Designing a nanobody against a molluscan DUF985 domain-containing protein

The target is a DUF985 domain-containing protein from Mollusca: MSAEDREVFKKILNLEPHPEGNLFAIKWIGDRKVNFVEKTQHDGPRNVGSSINTLLTTPDFISWHRVLSDEIYFWHSGGVMKVHFIGKDGRHEFQILGDVLKNNAAQYQVVIPHDVWYAAEVIEGEHVLFSAVVMPGFEFKDWIAGDRGAMIAEFPQHRDLITRLTKNSV

The starting nanobody, numbered sequentially along its chain, is: QVQLVESGGGLVRTGGSLRLSCAASGSISRILNTKWYRQAPGLQREWIATIFYFGFVMYASSVEGRFTGSRENEETVYLYLNNLEPEDTAVYYCEVYVQKGNRRYWGQGTQVTVSS

The two are predicted to dock like this:
């Protein structure tokens, strides 16, 4: 049962709820600091990188959000996860994270460019166990939650997709 | 050798405020998360807050809105207790999870007493 497996993974991996919808545990925070050569929206130096172990279980989803830094998802086990992107031009694209031996469209790694809106959902199986690496290292001030109303106003052509993968702020 | 020290407890009146601190010393350099618990006499230890390195904080419903957690630096975390009530009387403990060695450390606790 998916709920029982979720609790087992929580204990084994020390997982905690993430605001975007998945469970996670911090694995690594690099101790060197870096600055960008180019101007960015970051407000100062960051750790060189960070990584988490993470679990997404149906019917939970990773809600629409944006991060100022680049990120890579790395598949480990379970089902298939669809990662959706909406670019500044309003174009919707997606990539599939999963076992390349079982799904022709799947990739073991999905790269998430900085400053793109993205969301994720499990489309096959009951859960996906994966890692996420953020470069330079993640800080919560670099994470921007997608507001349902604001995102629909900006991308009305994606109303259904945005509604399905956002949480109502009740 | 790693030492974990809670401080900032004391006696306050109902409606008062305190700032608890959890500070790590020794050779560890990075706390990945800090959990605050409290335990009143005769009761089970209750989780009240988790402060993550990333700057995100989770709260138990019993304290949300009244307590605020923050990370001050790599080695120190604060818990601000506001609008205290007699039911908040307890020994408050911090547990830190550190990156080096993937180890957990507990403090000895700090007493908070809220008088009516």
């Amino acid at each position: 049962m998916s709920a029982e497996d979720r609790e087992v993974f929580k204990k084994i991996l020390n997982l905690e709820p993430h605001p975007e919808g998945n469970l996670f545990a911090i694995k690594w925070i690099g101790d060197r600091k870096v600055n960008f050569v180019e101007k960015t929206q970051h407000d100062g130096p960051r750790n060189v990188g960070s990584s988490i172990n993470t679990l997404l279980t149906t019917p939970d989803f990773i809600s629409w959000h944006r991060v100022l830094s680049d990120e890579i998802y790395f598949w480990h086990s379970g089902g298939v996860m669809k990662v959706h992107f909406i670019g500044k031009d309003g174009r919707h694209e997606f990539q599939i994270l999963g076992d390349v031996l079982k799904n022709n469209a799947a990739q073991y790694q999905v790269v998430i460019p900085h400053d793109v809106w993205y969301a994720a959902e499990v489309i096959e199986g009951e859960h996906v166990l994966f890692s996420a690496v953020v470069m330079p290292g993640f800080e919560f001030k670099d994470w921007i939650a997608g507001d349902r109303g604001a995102m629909i106003a900006e991308f009305p052509q994606h109303r259904d997709l945005i509604t399905r993968l956002t949480k109502n702020s009740v | 050798q790693v030492q974990l020290v809670e401080s900032g407890g004391g006696l306050v009146r109902t409606g008062g405020s305190l700032r608890l601190s959890c500070a790590a010393s020794g050779s560890i350099s990075r706390i990945l998360n800090t959990k605050w618990y409290r335990q009143a006499p005769g009761l089970q230890r209750e989780w009240i807050a988790t402060i993550f390195y990333f700057g995100f904080v989770m709260y138990a419903s019993s304290v949300e809105g009244r307590f605020t957690g923050s990370r001050e630096n790599e080695e120190t975390v604060y818990l601000y207790l506001n609008n205290l009530e007699p039911e908040d009387t307890a020994v408050y403990y911090c547990e830190v999870y550190v990156q080096k060695g993937n180890r957990r450390y507990w403090g000895q606790g700090t007493q908070v007493t809220v008088s009516s």

The structures and binding effects described here may be plausible, but all are computed and none has been measured.

The first mutant changes the binder's Met58 to Arg and Arg104 to Lys, and computationally it binds better than the starting design. In CDR2, Met58 lay against the target's Pro17. Arg58 keeps that contact, and its positive tip adds a salt bridge to the target's Glu16, a likely source of the gain. In CDR3, Lys104 hydrogen bonds to the target's Asn14 just as Arg did. Both replacements are kept, making this mutant the incumbent, the best design so far.

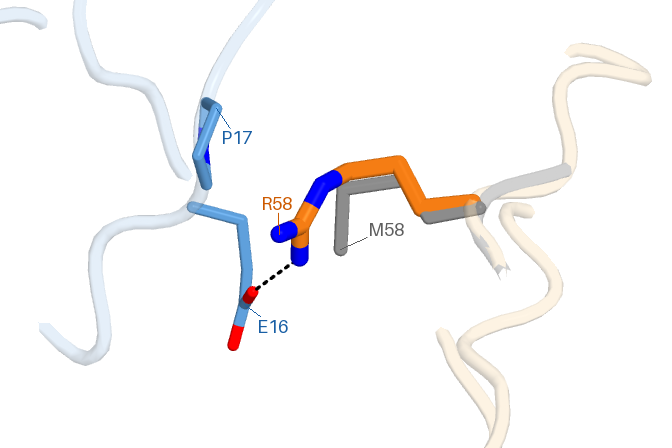
Met58 to Arg beside the target's Glu16 and Pro17, with the old side chain gray, the new one orange and target residues blue. These views use one predicted model apiece and draw its polar contacts as dashes; a bond that most other predictions lack is treated as absent in the text.

Carrying Leu32 to Ile, Phe56 to Met and Lys104 to Arg, the binder is predicted to bind less well than the incumbent. Ile32 in CDR1 still meets the target's Ile26, but Met56 in CDR2 trades the target's Phe140 for Phe24, and Arg104 only grazes Asn14. The binder's Tyr53 also loses its hydrogen bond to the target's Asn47, while its Arg30 shifts near the target's Lys33, a like charge. Any of these could contribute, and the incumbent stays.

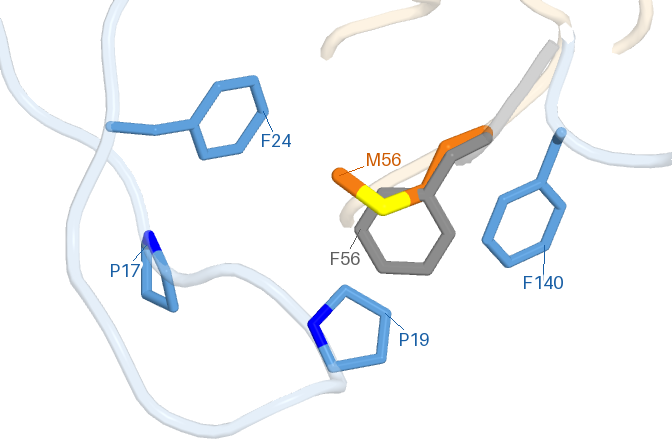
Phe56 to Met, with the target's Pro17, Pro19, Phe24 and Phe140.

Phe52 to Tyr with Lys104 to Ser gives about the same predicted binding as the incumbent. In CDR2, Phe52 rested on the target's Glu16 and Phe24; Tyr hydrogen bonds to Glu16 and touches Phe24 and Ile26. The short Ser104 makes no lasting contact. Either the changes offset each other or neither matters much, and neither is kept.

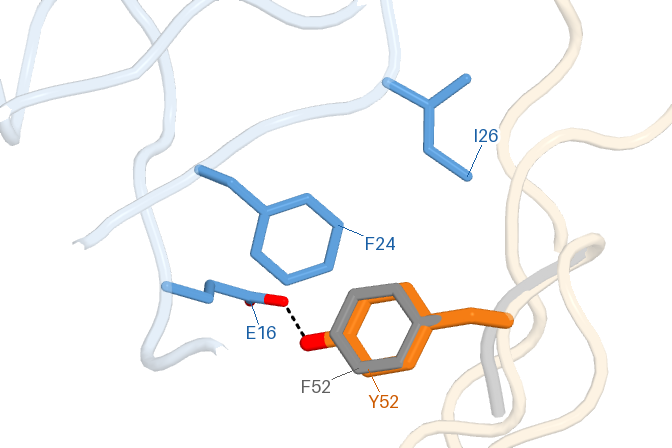
Phe52 to Tyr, with the target's Glu16, Phe24 and Ile26.

Per the model, Arg30 to Tyr with Phe56 to Arg probably lowers affinity sharply. The mutant has no reliable pose, so only the old contacts can be read. Arg30 in CDR1 hydrogen bonded to the target's backbone at Ile29 and Gly30, and Phe56 covered the target's Pro19 and Phe140. A charge may suit that nonpolar patch poorly, though Tyr30 could share the blame. Both are dropped.

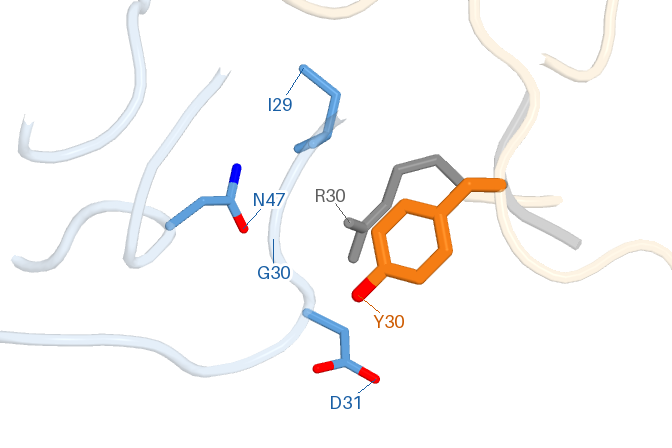
Arg30 to Tyr, laid onto the earlier design's pose, with the target's Ile29, Gly30, Asp31 and Asn47.

Computationally, the binder with Tyr53 to Leu and Gln99 to Gly compares very unfavorably with the incumbent, and it cannot be placed with confidence. Tyr53 in CDR2 leaned on the target's Ile29 and hydrogen bonded to Asn47. Gln99 in CDR3 lay against the target's Trp28 and bonded to the backbone of Ile29. Neither Leu nor Gly can make such side-chain hydrogen bonds, which may explain the loss. The incumbent stands.

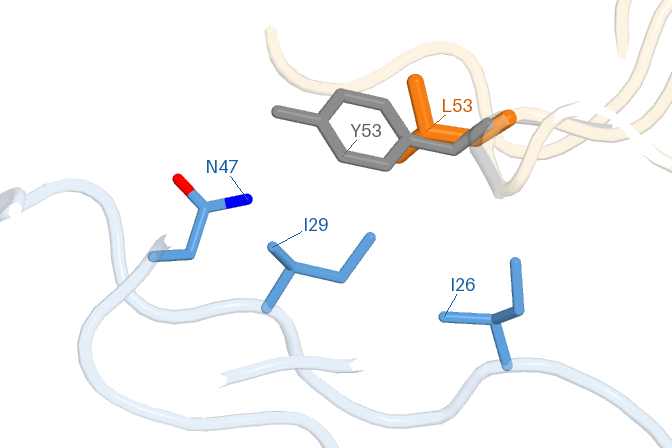
Tyr53 to Leu, with the target's Ile26, Ile29 and Asn47.

With Tyr97 to Arg and Gln99 to Glu, both in CDR3, the binder is essentially unchanged in modelled binding. Tyr97 hardly reached the target, whereas Arg contacts its Asn14 and hydrogen bonds to the backbone of Ile26. Glu99, shaped like Gln, preserves the contacts with the target's Trp28 and Ile29. The extra contacts bring no evident benefit, and the pair is set aside.

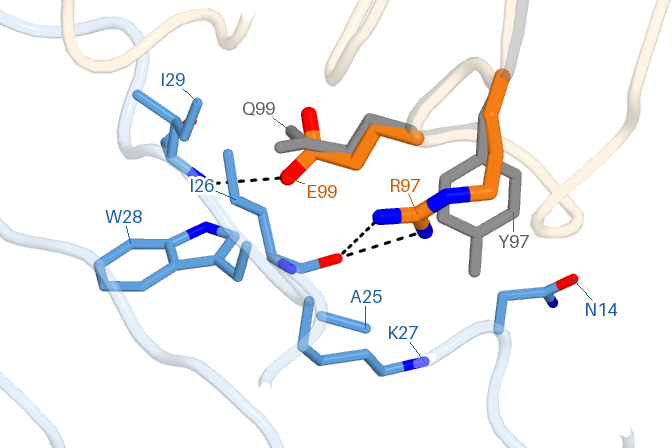
Gln99 to Glu and Tyr97 to Arg, with the target's Asn14 and Ala25 through Ile29.

Arg30 to Ile with Tyr97 to Arg is predicted to outperform the incumbent. Ile30 still rests on the target's Ile29 and Asp31 but gives up Arg's backbone hydrogen bonds. Arg97 here only brushes the target's Asn14, and the binder's Lys104 loses its bond to that residue. These contacts do not explain the improvement. Both replacements enter the new incumbent.

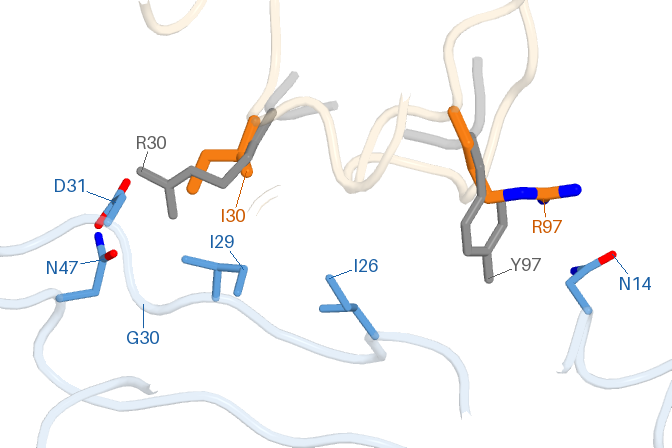
Arg30 to Ile and Tyr97 to Arg, with the target's Asn14, Ile26, Ile29, Gly30, Asp31 and Asn47.

According to the model, Leu32 to Phe with Phe56 to Lys probably weakens binding greatly. Leu32 touched only the target's Ile26, while Phe spreads along the strand to Ile29. Phe56 covered the target's Pro19, Phe24 and Phe140, of which Lys keeps only Phe140. As with Arg earlier, a charge at 56 seems a poor substitute for nonpolar packing, although Phe32 may also hurt. Neither is retained.

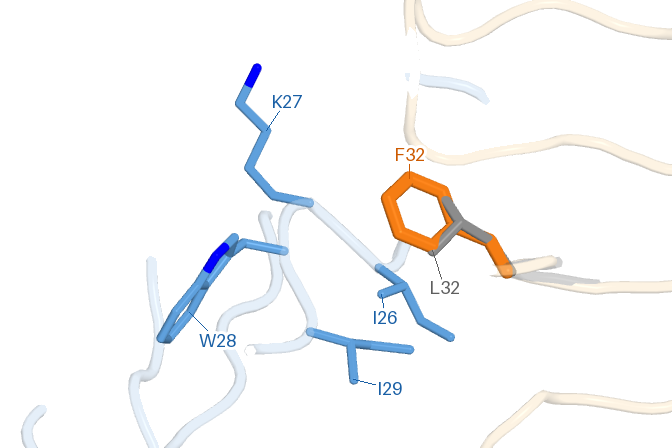
Leu32 to Phe, with the target's Ile26, Lys27, Trp28 and Ile29.

The binder with Lys35 to Arg and Phe54 to Tyr binds, computationally, about as well as the incumbent. Arg35 in CDR1 preserves the salt bridge to the target's Glu16. Phe54 in CDR2 nestled among the target's Phe24, Ile26, Ile29, Ser50, Ile52 and Phe138, with a backbone-to-backbone hydrogen bond to Phe140. Tyr keeps that bond and packs against Phe140, but leaves Ile29, Ser50 and Ile52. The binder's residues 50, 97 and 104 gain contacts that may compensate. The incumbent remains.

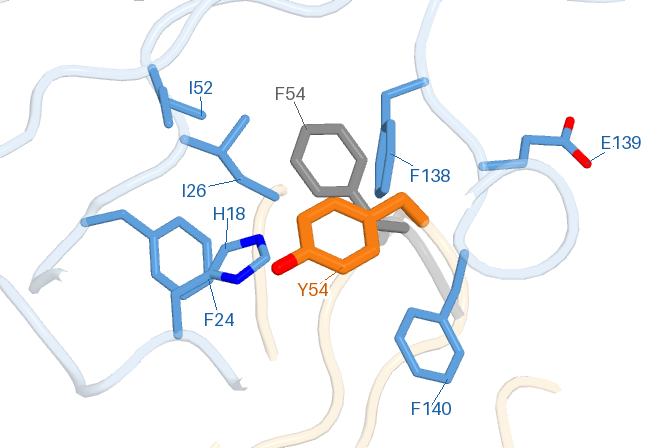
Phe54 to Tyr, with the target's His18, Phe24, Ile26, Ile52 and Phe138 through Phe140.

Carrying Phe52 to Trp, Gly55 to Arg and Phe56 to Met, all in CDR2, the binder improves in predicted binding. The larger Trp52 adds the target's Ile26 to Glu16 and Phe24. Gly55 scarcely met the target, but Arg forms a salt bridge with its Glu139. The flexible Met56 now holds the target's Pro19, Phe24 and Phe140 and adds His18. The binder's framework residue Glu74 also pairs with the target's Lys33. Broader packing and matched charges plausibly both help, and all three replacements pass into the incumbent.

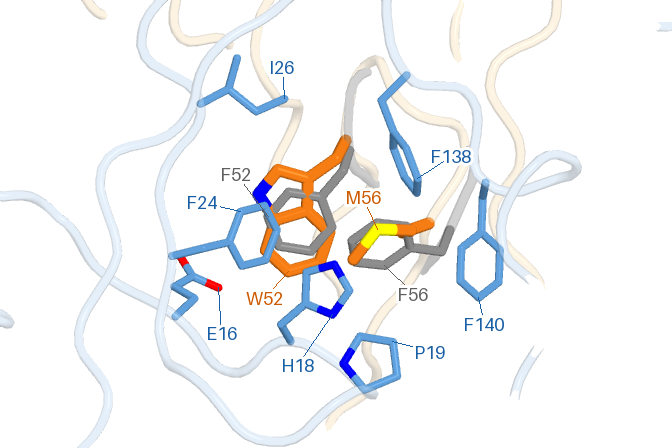
Phe56 to Met and Phe52 to Trp, with the target's Glu16, His18, Pro19, Phe24, Ile26, Phe138 and Phe140.

Tyr53 to Ser with Phe54 to Tyr falls far below the incumbent in predicted binding. The small Ser53 loses the target's Asn47 and only skims Ile29. Tyr54 hydrogen bonds to the target's Ser50 but loses much of Phe's packing and the backbone bond to Phe140. The binder's Arg55 and Glu74 lose their salt bridges too. Tyr54 was tolerated earlier, so suspicion falls on Ser53, though the surrounding sequence differs. Both are discarded.

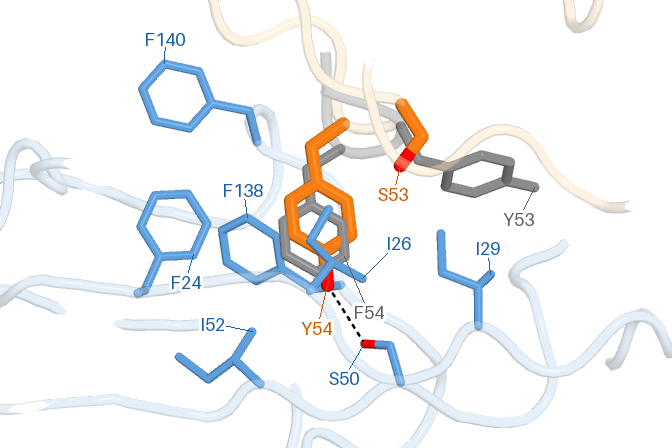
Phe54 to Tyr and Tyr53 to Ser, with the target's Phe24, Ile26, Ile29, Ser50, Ile52, Phe138 and Phe140.

Per the model, Ile30 to Phe, Met56 to Phe and Arg97 to Ile together probably reduce affinity. Phe30 makes the same contacts as Ile, and Ile97 settles against the target's Asn14. Phe56 keeps the target's Pro19 and Phe140 but loses His18 and Phe24, perhaps because a rigid ring adapts less well than Met beside the binder's Trp52. The incumbent is unchanged.

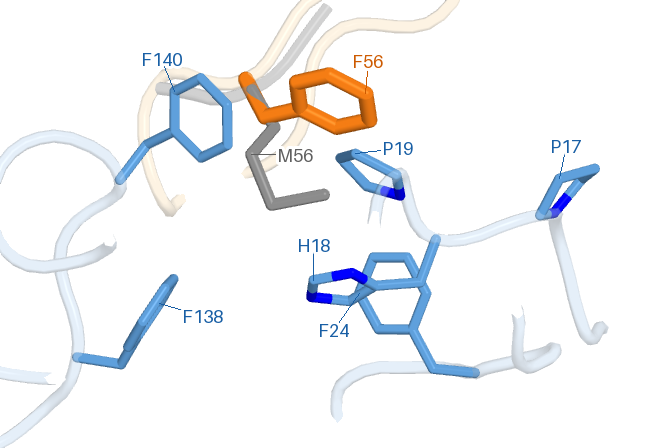
Met56 to Phe, with the target's Pro17, His18, Pro19, Phe24, Phe138 and Phe140.

Computationally, the mutant with Leu32 to Tyr, Phe54 to His and Arg58 to Thr binds far worse than the incumbent, and it yields no trustworthy pose. Tyr is bulkier than the Leu that met the target's Ile26, His brings a polar ring to a mostly hydrophobic pocket, and Thr cannot form a salt bridge with the target's Glu16. Each is a plausible cause, and none is kept.

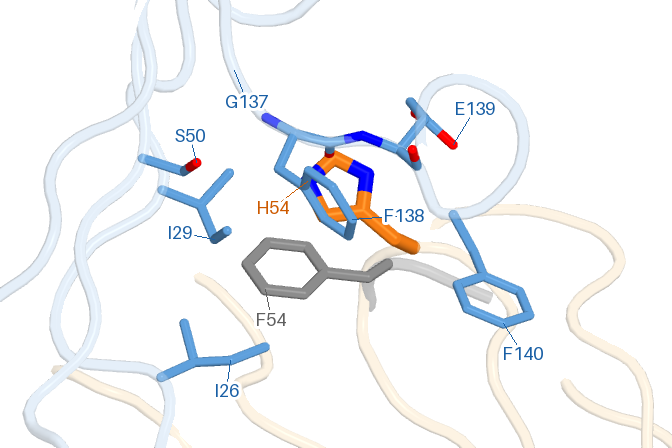
Phe54 to His, laid onto the earlier design's pose, with the target's Ile26, Ile29, Ser50 and Gly137 through Phe140.

With Ile30 to Lys and Trp52 to Met, the binder is impaired in modelled binding. Lys30 gains a hydrogen bond to the backbone of the target's Ile29 but leaves Asp31, and Met52 no longer reaches the target's Ile26. The salt bridges of the binder's Arg55 and Glu74 disappear. New hydrogen bonds from its Arg97 and Lys104 apparently do not make up for this, so the incumbent holds.

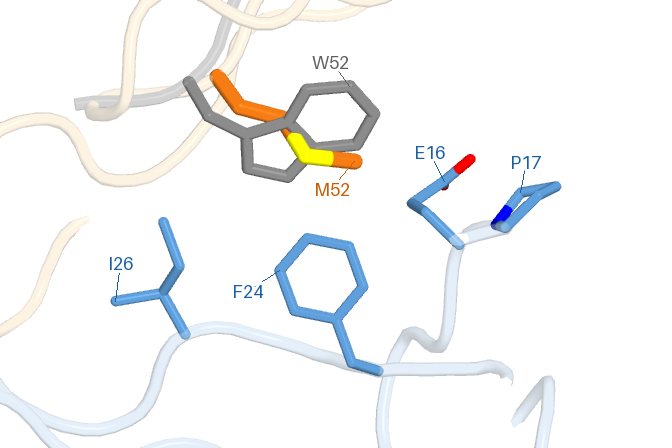
Trp52 to Met, with the target's Glu16, Pro17, Phe24 and Ile26.

Ile30 to Leu, Tyr53 to Phe and Phe54 to Asn together are predicted to bind much more weakly than the incumbent. Leu30 keeps Ile's contacts, while Phe53, lacking a hydroxyl, loses the hydrogen bond to the target's Asn47. The small, polar Asn54 retains the backbone bond to the target's Phe140 but packs only against Phe138. The vacated pocket is probably the main cost, and the mutant is dropped.

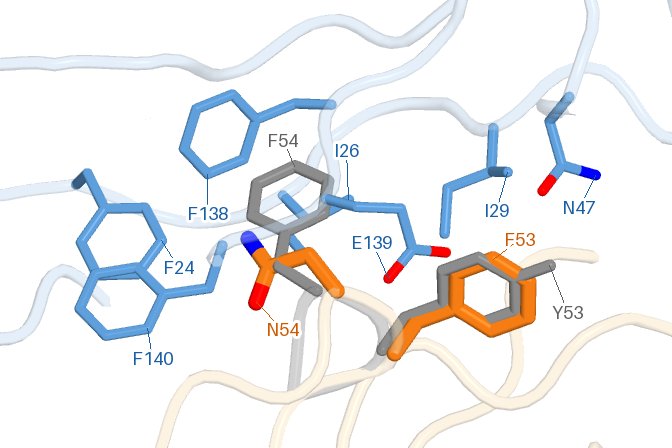
Phe54 to Asn and Tyr53 to Phe, with the target's Phe24, Ile26, Ile29, Asn47 and Phe138 through Phe140.

The model suggests that Ile30 to Gly with Phe54 to Trp lowers affinity steeply, and it finds no dependable pose. Gly has no side chain to lay on the target's Ile29 and Asp31, and Trp may be too large for the pocket Phe54 filled. The two effects cannot be separated, and the incumbent stays.

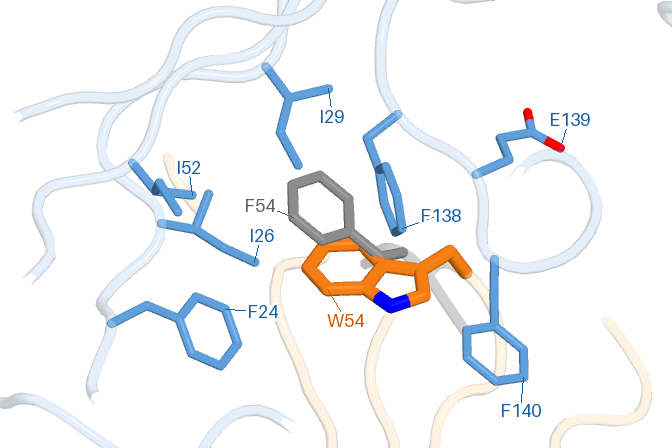
Phe54 to Trp, with the target's Phe24, Ile26, Ile29, Ile52 and Phe138 through Phe140.

That incumbent is the best design overall, with a confidently modelled interface and far better predicted binding than the start. It carries Ile30, Trp52, Arg55, Met56, Arg58, Arg97 and Lys104 as its replacements: QVQLVESGGGLVRTGGSLRLSCAASGSISIILNTKWYRQAPGLQREWIATIWYFRMVRYASSVEGRFTGSRENEETVYLYLNNLEPEDTAVYYCEVRVQKGNRKYWGQGTQVTVSS

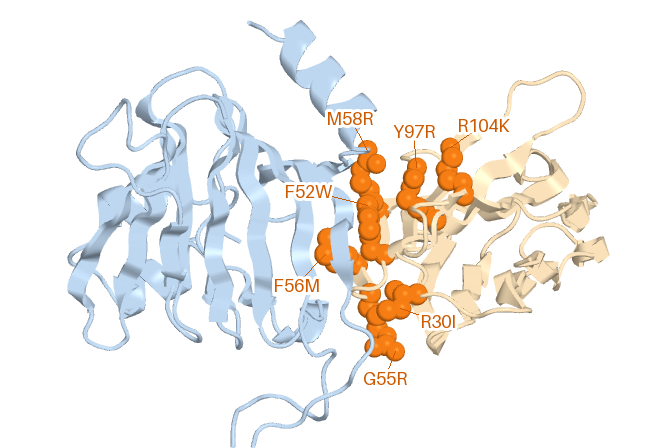
The final complex, with the target pale blue, the binder pale orange and side chains that differ from the start as orange spheres.

The predictions favor a binder built around a hydrophobic CDR2 core. They prefer Phe54 in the pocket lined by the target's Phe24, Ile26, Ile29, Ile52 and Phe138, and Tyr53 reaching the target's Asn47. Beside these, they favor a large aromatic at 52 and a nonpolar side chain at 56, with Trp and Met in the best design. Around the core, they favor positive charges at 35 and 58 for the target's Glu16 and at 55 for its Glu139. Aliphatic residues suit 30 and 32, and Gln or Glu at 99 holds the target's Trp28 and Ile29. The binder's positions 97 and 104 appear less important.

Because the replacements came in groups, the warnings are inferences. The predictions disfavor a positive charge at 56, any loss of Tyr53, an aromatic at 32, Gly at 30 or 99, and a smaller polar or much larger side chain at 54.